User: A phenylalanine sits on a strand of my target, a DUF4286 domain-containing protein from Bergeyella zoohelcum, facing a 70-residue minibinder.

Target: MAILSVSFHATPEKIEDWKVYLQGSVMPWAKNFCGEKRVLLSEIETEVVAEGKNYNLLLFFDNATLRNHFFDEKIALLIKDITATFGNEVMVFPSKLNQI

Starting binder: GPPLRFEVVVSPGAPGYPFSKETIRRLIKVFQKVIEENPDDDVVRAVALATKLQLEAALREKEERERRRQ

Structure prediction before any mutation:
């Protein structure tokens, strides 16, 4: 099993628009490629609401080869689409998690 | 804290982010606090560490670009 972690930080100004986009566009896209049981969306609770909100998307793959293919081919497209919609108001942090 | 069950590999060359250095520093502290407050949740700590490391890289890039312009 291999994991792709994508964290997002939305500014306070765009949190509500981001939540709509996240649930309406990002989640269906992720579930279409990975399957519904292979996607987990979480809101990261923080004390500093004035700095915006953090969300984490975990994508689960059977192996690192599949995850790395998805990362190389799809994550850049996701970032491009988010940037086109939100400009600089949503930061995107993709990471690979390897079980040890 | 207990050791992570996950190795975190951050992506190089994250896009330049619009947030100020001060905002990035505050976010780094937020995620460090998440790590410290969740000693029993390996996934939460791994996610928070990954995010913190990318914010630290973004901060270093902003500082380097400013130095080269001076």
């Amino acid at each position: 099993m291999a994991i792709l972690s994508v964290s997002f930080h939305a500014t306070p100004e765009k949190i509500e628009d981001w939540k709509v986009y996240l649930q309406g566009s990002v989640m269906p896209w992720a579930k279409n490629f990975c399957g519904e049981k292979r996607v987990l969306l979480s809101e990261i609770e923080t004390e500093v609401v004035a700095e915006g909100k953090n969300y984490n998307l975990l994508l689960f793959f059977d192996n690192a080869t599949l995850r790395n293919h998805f990362f190389d081919e799809k994550i850049a497209l996701l970032i491009k689409d988010i940037t086109a919609t939100f400009g600089n108001e949503v930061m995107v942090f993709p990471s690979k998690l390897n079980q040890i | 804290g207990p050791p992570l069950r996950f190795e975190v590999v951050v992506s190089p060359g994250a896009p330049g982010y619009p947030f100020s250095k001060e905002t990035i520093r505050r976010l780094i502290k937020v995620f460090q606090k998440v790590i410290e407050e969740n000693p029993d949740d390996d996934v939460v700590r791994a996610v928070a560490l990954a995010t913190k490391l990318q914010l630290e890289a973004a901060l270093r890039e902003k500082e380097e670009r400013e130095r080269r312009r001076q």

How do they meet?

Expert: That phenylalanine, the target's F93, touches binder Y17, T51, Q54 and L55, while binder R5, E7 and V9 pair backbones with target I100, N98 and K96. Every structure and effect here comes from prediction, with nothing measured in a lab. Each design is compared with the baseline, the best so far.

User: What does F6→L/A50→L do to affinity?

Expert: It lowers predicted affinity. Binder F6 rests against target I3 and Q99, and A50 grazes target S95. The variant has no reliable pose, and either edit could be responsible.

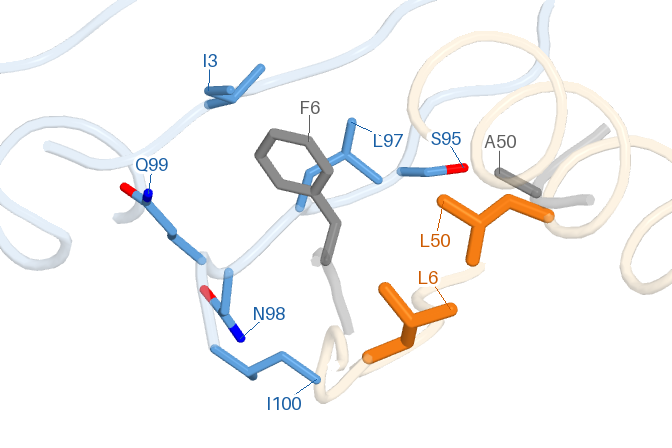
F6→L/A50→L laid onto the earlier pose near target I3, S95 and Q99, with old side chains gray, new ones orange and target residues blue. Dashes in these pictures mark polar contacts in a single prediction; some don't hold up in repeat predictions, and the text doesn't count them.

User: My colleague thinks E7→Y binds more poorly than the baseline. Is that true?

Expert: Yes, the prediction agrees. Binder E7 pairs with target N98 through its backbone, which tyrosine could also do, so that contact doesn't explain the loss. The new pose is uncertain.

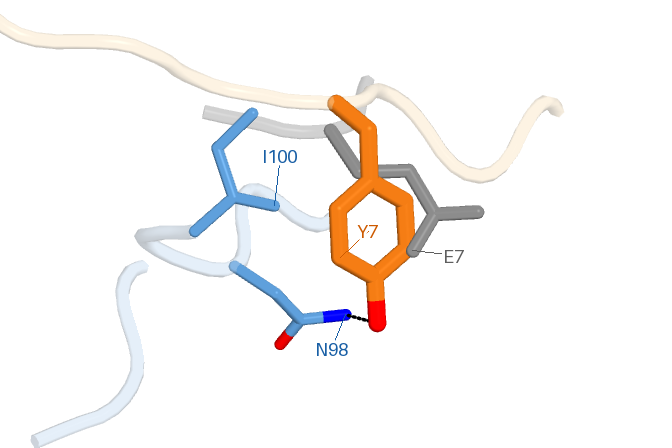
E7→Y beside target N98 and I100.

User: Does R5→V/S11→V improve affinity?

Expert: No, predicted affinity is about steady. Binder S11 touches target F71 and hydrogen-bonds to the P94 backbone, while R5 pairs with target I100. With the variant's placement in doubt, I can't say which contacts survive.

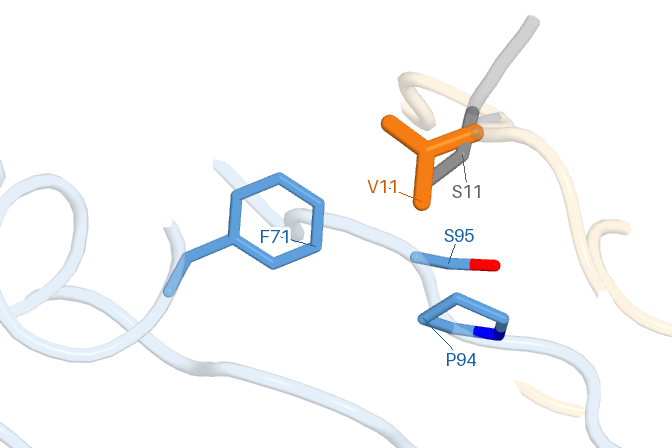
S11→V near target F71 and P94.

User: Does F6→V/F19→W/A50→Y undermine what the baseline does well?

Expert: Yes, modelled binding weakens. Binder F19 lies against target H9, T11 and M91. Positions 19 and 50 gain bulk while 6 loses its ring, and no trustworthy pose separates these effects.

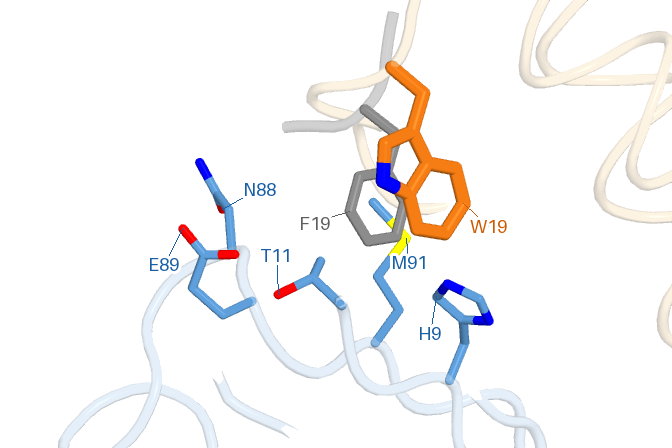
F19→W near target H9, T11 and M91.

User: What does V9→I/F19→Y/A50→G do?

Expert: It raises predicted affinity and becomes the baseline. Binder I9 still pairs with target K96, Y19 keeps the old ring's neighbours, and G50 still skims target S95. Binder Q54 gains contact with target P94. Perhaps glycine lets the helix settle closer, but no edit is isolated.

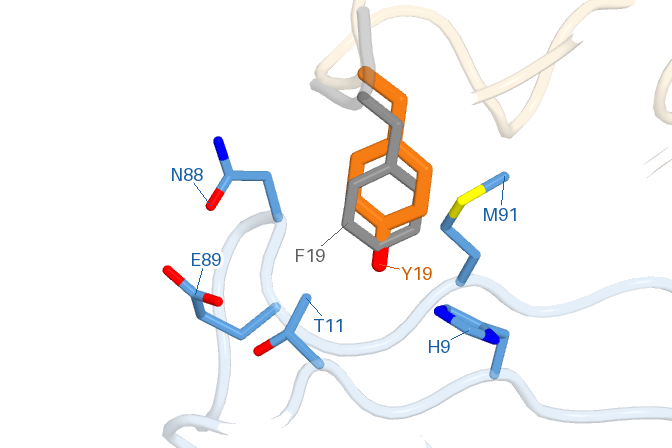
F19→Y beside target H9, T11 and M91.

User: Is my colleague right that F6→E/Q54→F binds more poorly?

Expert: Yes, far more poorly in the prediction, with no dependable pose. Glutamate puts charge where binder F6 meets target I3, L97 and Q99, and phenylalanine cannot make Q54's hydrogen bond to the target's P94 backbone. Either could matter.

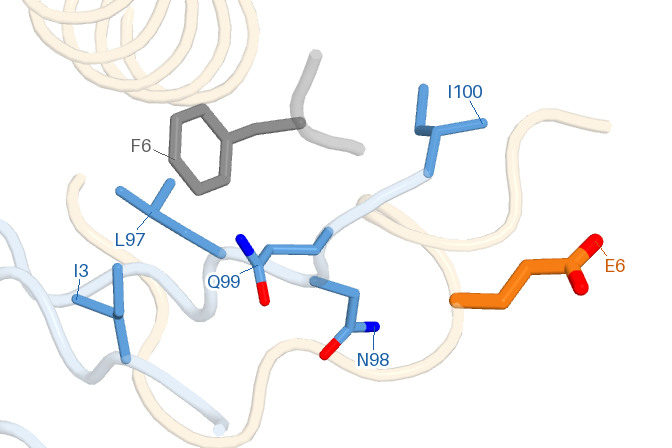
F6→E laid onto the earlier pose near target I3, L97 and Q99.

User: Can you tell me whether V30→E/L55→A improves affinity?

Expert: Yes, predicted affinity improves greatly, making this the baseline. Binder position 30 keeps target T46 and trades contact with V48 for a hydrogen bond to N54. The smaller A55 still touches target F93.

Binder E7 adds a hydrogen bond to target N98. Binder Y19 leaves target H9 and T11 for N88 and a hydrogen bond to the V92 backbone, while binder Q54 loses its bond to target P94. The interface seems to resettle, and neither edit can take sole credit.

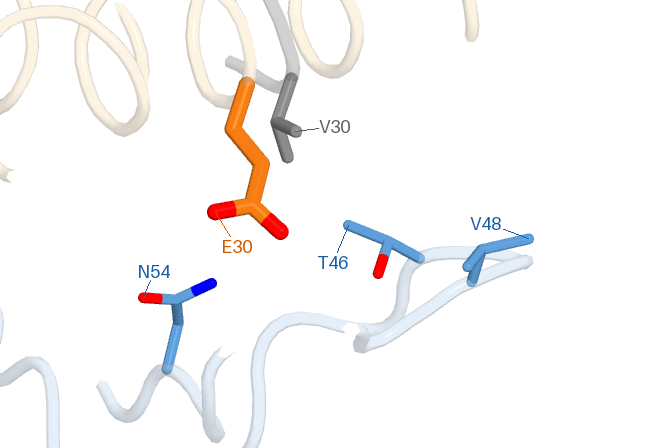
V30→E among target T46, V48 and N54.

User: Does P15→Q/L27→F undermine this baseline?

Expert: Yes, severely, by prediction. Binder position 15 has no lasting target contact either way. F27 adds target M91 to leucine's neighbours, H9 and F93, but binder E7's extra bond to target N98 disappears, as does R26's packing against target E51. The ring may be crowding the interface.

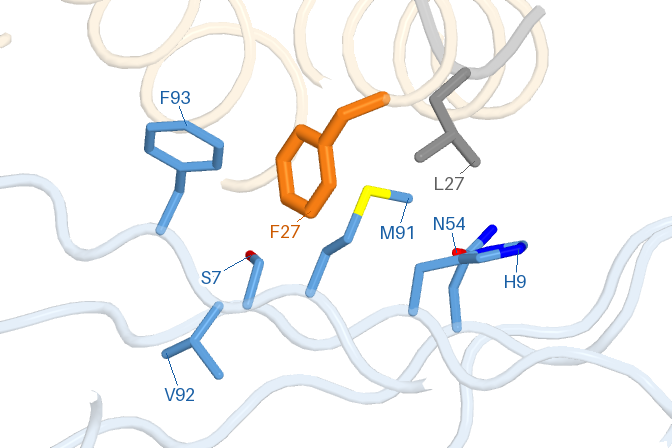
L27→F near target H9, M91 and F93.

User: What happens to affinity with E7→L/I9→Y?

Expert: The computed affinity falls sharply. Both binder positions keep their backbone pairing. L7 touches target I100 but cannot hydrogen-bond through its side chain, and binder Y19 loses its bond to target V92. Pairing alone appears insufficient.

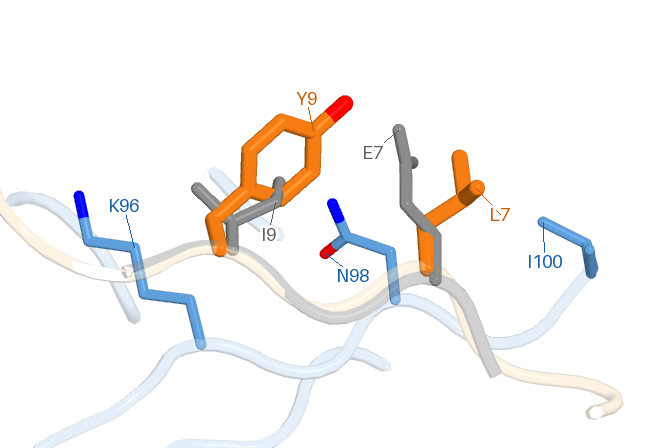
E7→L/I9→Y along target K96, N98 and I100.

User: My colleague expects L27→Y to bind more poorly. Do you?

Expert: Yes, it is predicted to be much weaker. Like phenylalanine, tyrosine reaches target M91, and binder E7 again loses its extra bond. Binder T51 also leaves target F93. This single edit suggests that a ring at 27 displaces useful contacts.

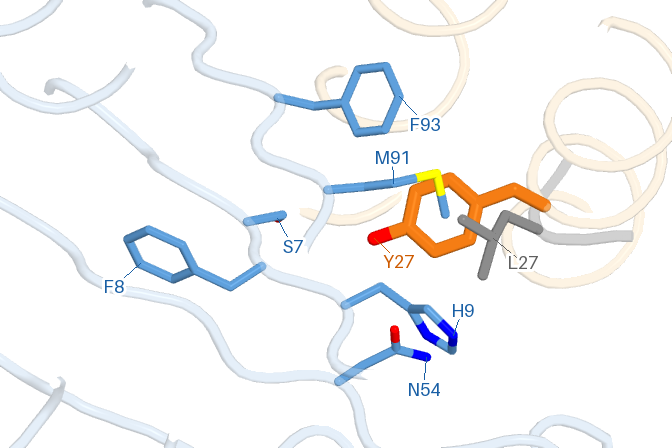
L27→Y near target H9, M91 and F93.

User: Does V47→I improve affinity?

Expert: No, modelled affinity is about the same, so the baseline stays. The added carbon keeps target N56 and reaches L58, which suggests a little spare room but no benefit in filling it.

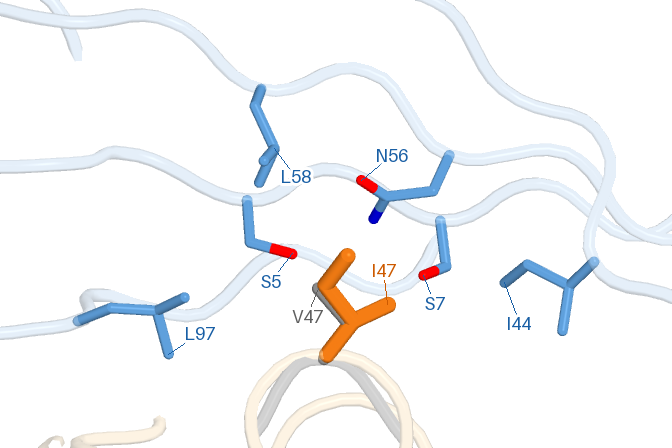
V47→I beside target N56 and L58.

User: Does F6→N undermine the baseline?

Expert: Yes, predicted binding drops steeply and the pose becomes unreliable. A small polar amide replaces the ring against target I3 and Q99. With no other edit present, I infer that this nonpolar cover helps anchor the binder's strand.

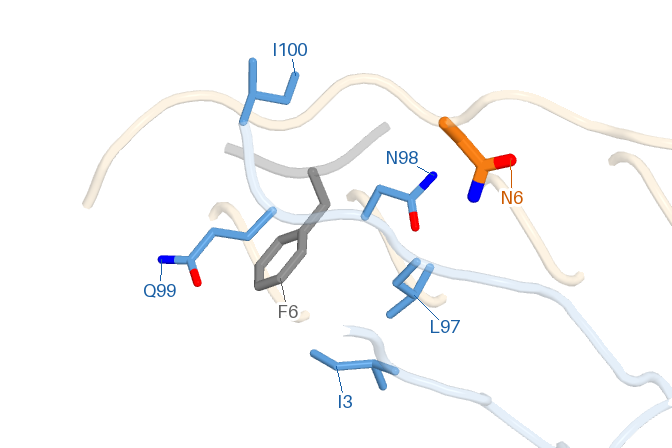
F6→N laid onto the earlier pose near target I3 and Q99.

User: What does G50→D do to affinity?

Expert: It greatly lowers predicted affinity, leaving no convincing pose. Binder G50 only brushes target S95, but aspartate may force bulk and charge into a narrow gap. That would fit the earlier losses involving leucine and tyrosine here.

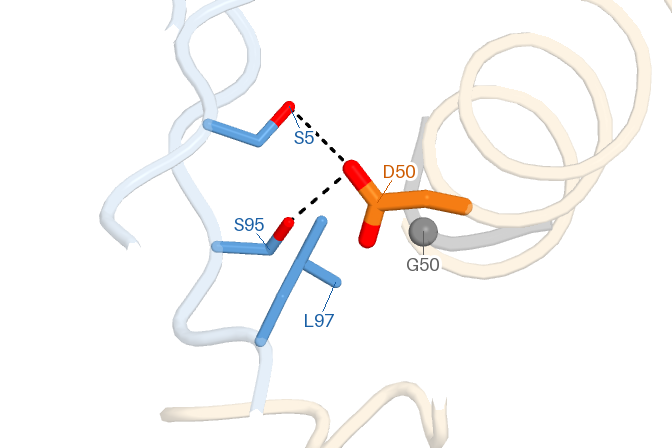
G50→D near target S5, S95 and L97.

User: Is V47→Y a poorer binder, as my colleague thinks?

Expert: Yes, far poorer as modelled, and its placement is uncertain. The space by target N56 accepts valine or isoleucine, but probably cannot hold an aromatic ring.

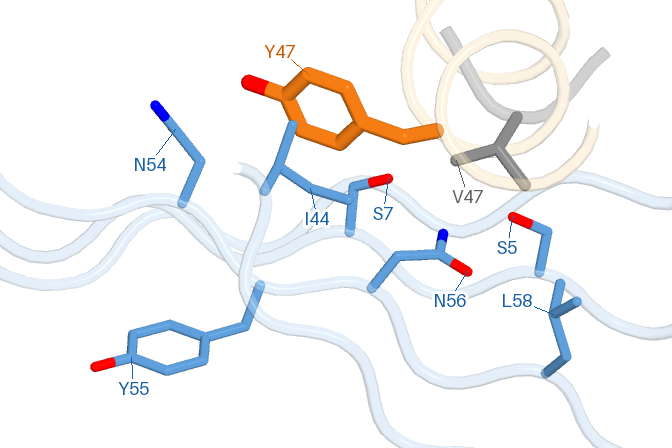
V47→Y near target I44, N56 and L58.

User: Would F6→V/V8→I/Y19→K improve affinity?

Expert: No, predicted affinity drops. The binder's strand slips two residues, so P3, R5 and E7 now pair with target I100, N98 and K96. Binder V6 takes over target L97 from position 8, which loses steady contact. K19 merely grazes target N88 and E89, giving up tyrosine's packing and its bond to target V92. Which edit drives the slip is unclear.

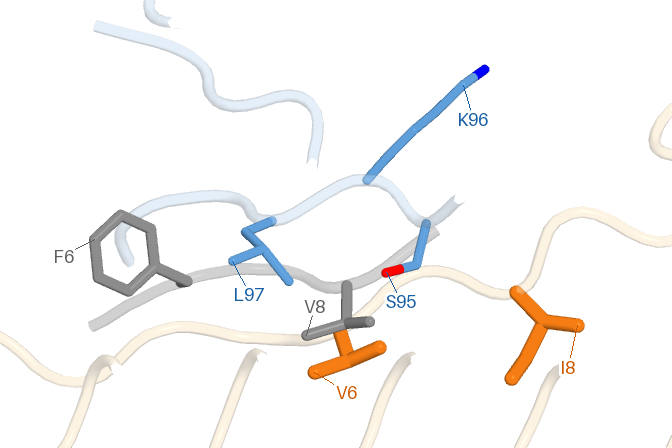
F6→V/V8→I, with the old binder laid onto the new pose near target S95, K96 and L97.

User: Does E7→M/L27→Q/V47→W undermine the baseline?

Expert: Yes, heavily, in the prediction, and no clear pose emerges. Methionine lacks glutamate's polar tip near target N98, glutamine brings polarity against target F93, and tryptophan probably crowds target N56. Any of these could contribute.

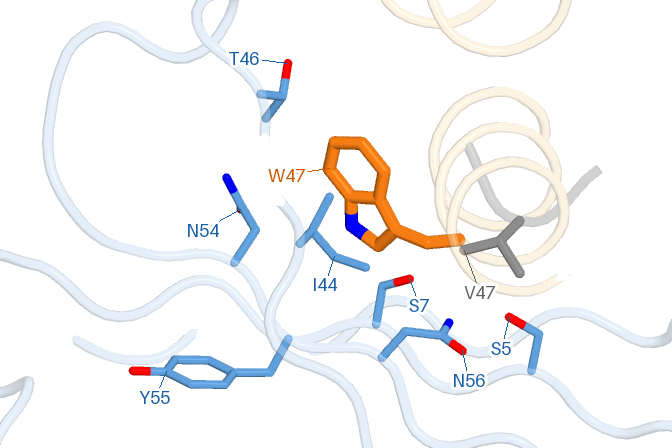
V47→W near target I44, N54 and N56.

User: What does V44→L/Q54→Y do?

Expert: It raises predicted affinity and becomes the baseline. Binder position 44 goes from no steady contact to brushing target I44. Y54 keeps target F93 and P94, whose rings plausibly suit an aromatic partner, though the edits aren't separated. Binder V10 gains target S95, and Y19's hydrogen bond moves from the target's V92 backbone to that of M91.

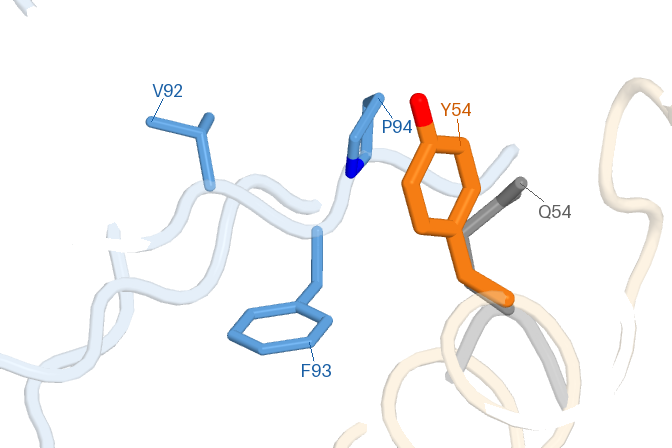
Q54→Y beside target F93 and P94.

User: Is my colleague right that V10→L/Y54→L binds more poorly?

Expert: Yes, computed binding is much weaker. Binder L10 loses target S95, and E7's extra bond to target N98 goes too. L54 still touches target F93 and P94, perhaps less snugly than a flat ring, but the blame cannot be divided.

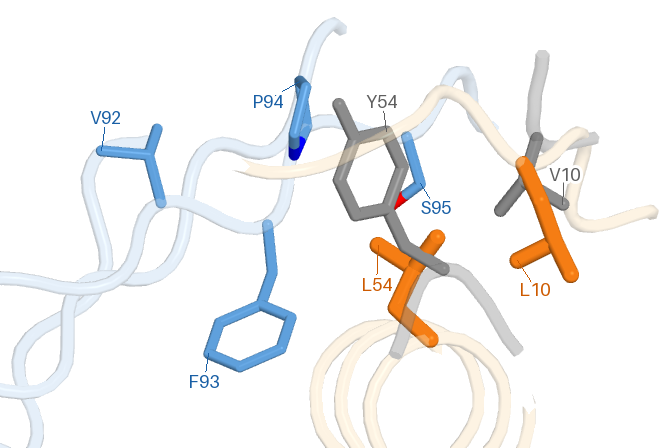
V10→L/Y54→L near target F93, P94 and S95.

User: Does T23→I improve affinity?

Expert: Yes, predicted affinity improves, and the edit is kept. Binder T23 has no steady contact, whereas isoleucine settles against target M91, a likely hydrophobic gain. Binder P18 picks up target T83. The hydrogen bond to the target's V92 backbone passes from binder Y17 to Y19, which leaves target N88 and V90.

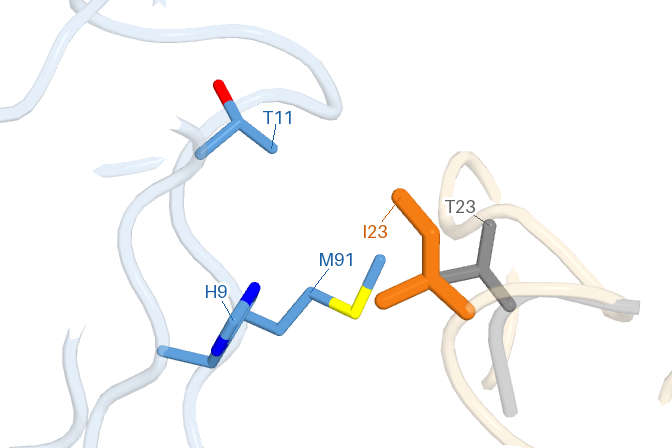
T23→I near target H9, T11 and M91.

User: Which design is best overall?

Expert: That last one, carrying V9→I/F19→Y/T23→I/V30→E/V44→L/A50→G/Q54→Y/L55→A. It is predicted to bind far better than the start, with a confidently modelled interface.

Final binder: GPPLRFEVIVSPGAPGYPYSKEIIRRLIKEFQKVIEENPDDDVLRAVALGTKLYAEAALREKEERERRRQ

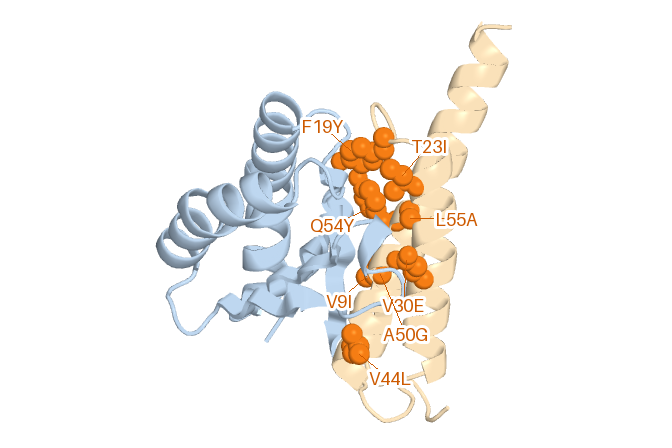
The final complex, with the target pale blue, the binder pale orange and side chains that differ from the start as orange spheres.

User: So what does this target want from a binder?

Expert: The predictions favor a strand paired with target K96, N98 and I100, with binder F6 covering target I3 and Q99, V8 against target L97, and a polar E7 by target N98. Around target M91, F93 and P94, they favor aliphatic side chains at binder 23 and 27 and tyrosines at 19 and 54. Those tyrosines, like E30 and A55, arrive with other edits, so their individual worth is less certain.

They also favor keeping things compact, with valine or isoleucine at binder 47 by target N56 and glycine at 50 by target S95. They disfavor rings at 27 or 47, bulk or charge at 50, and a small polar residue in place of F6.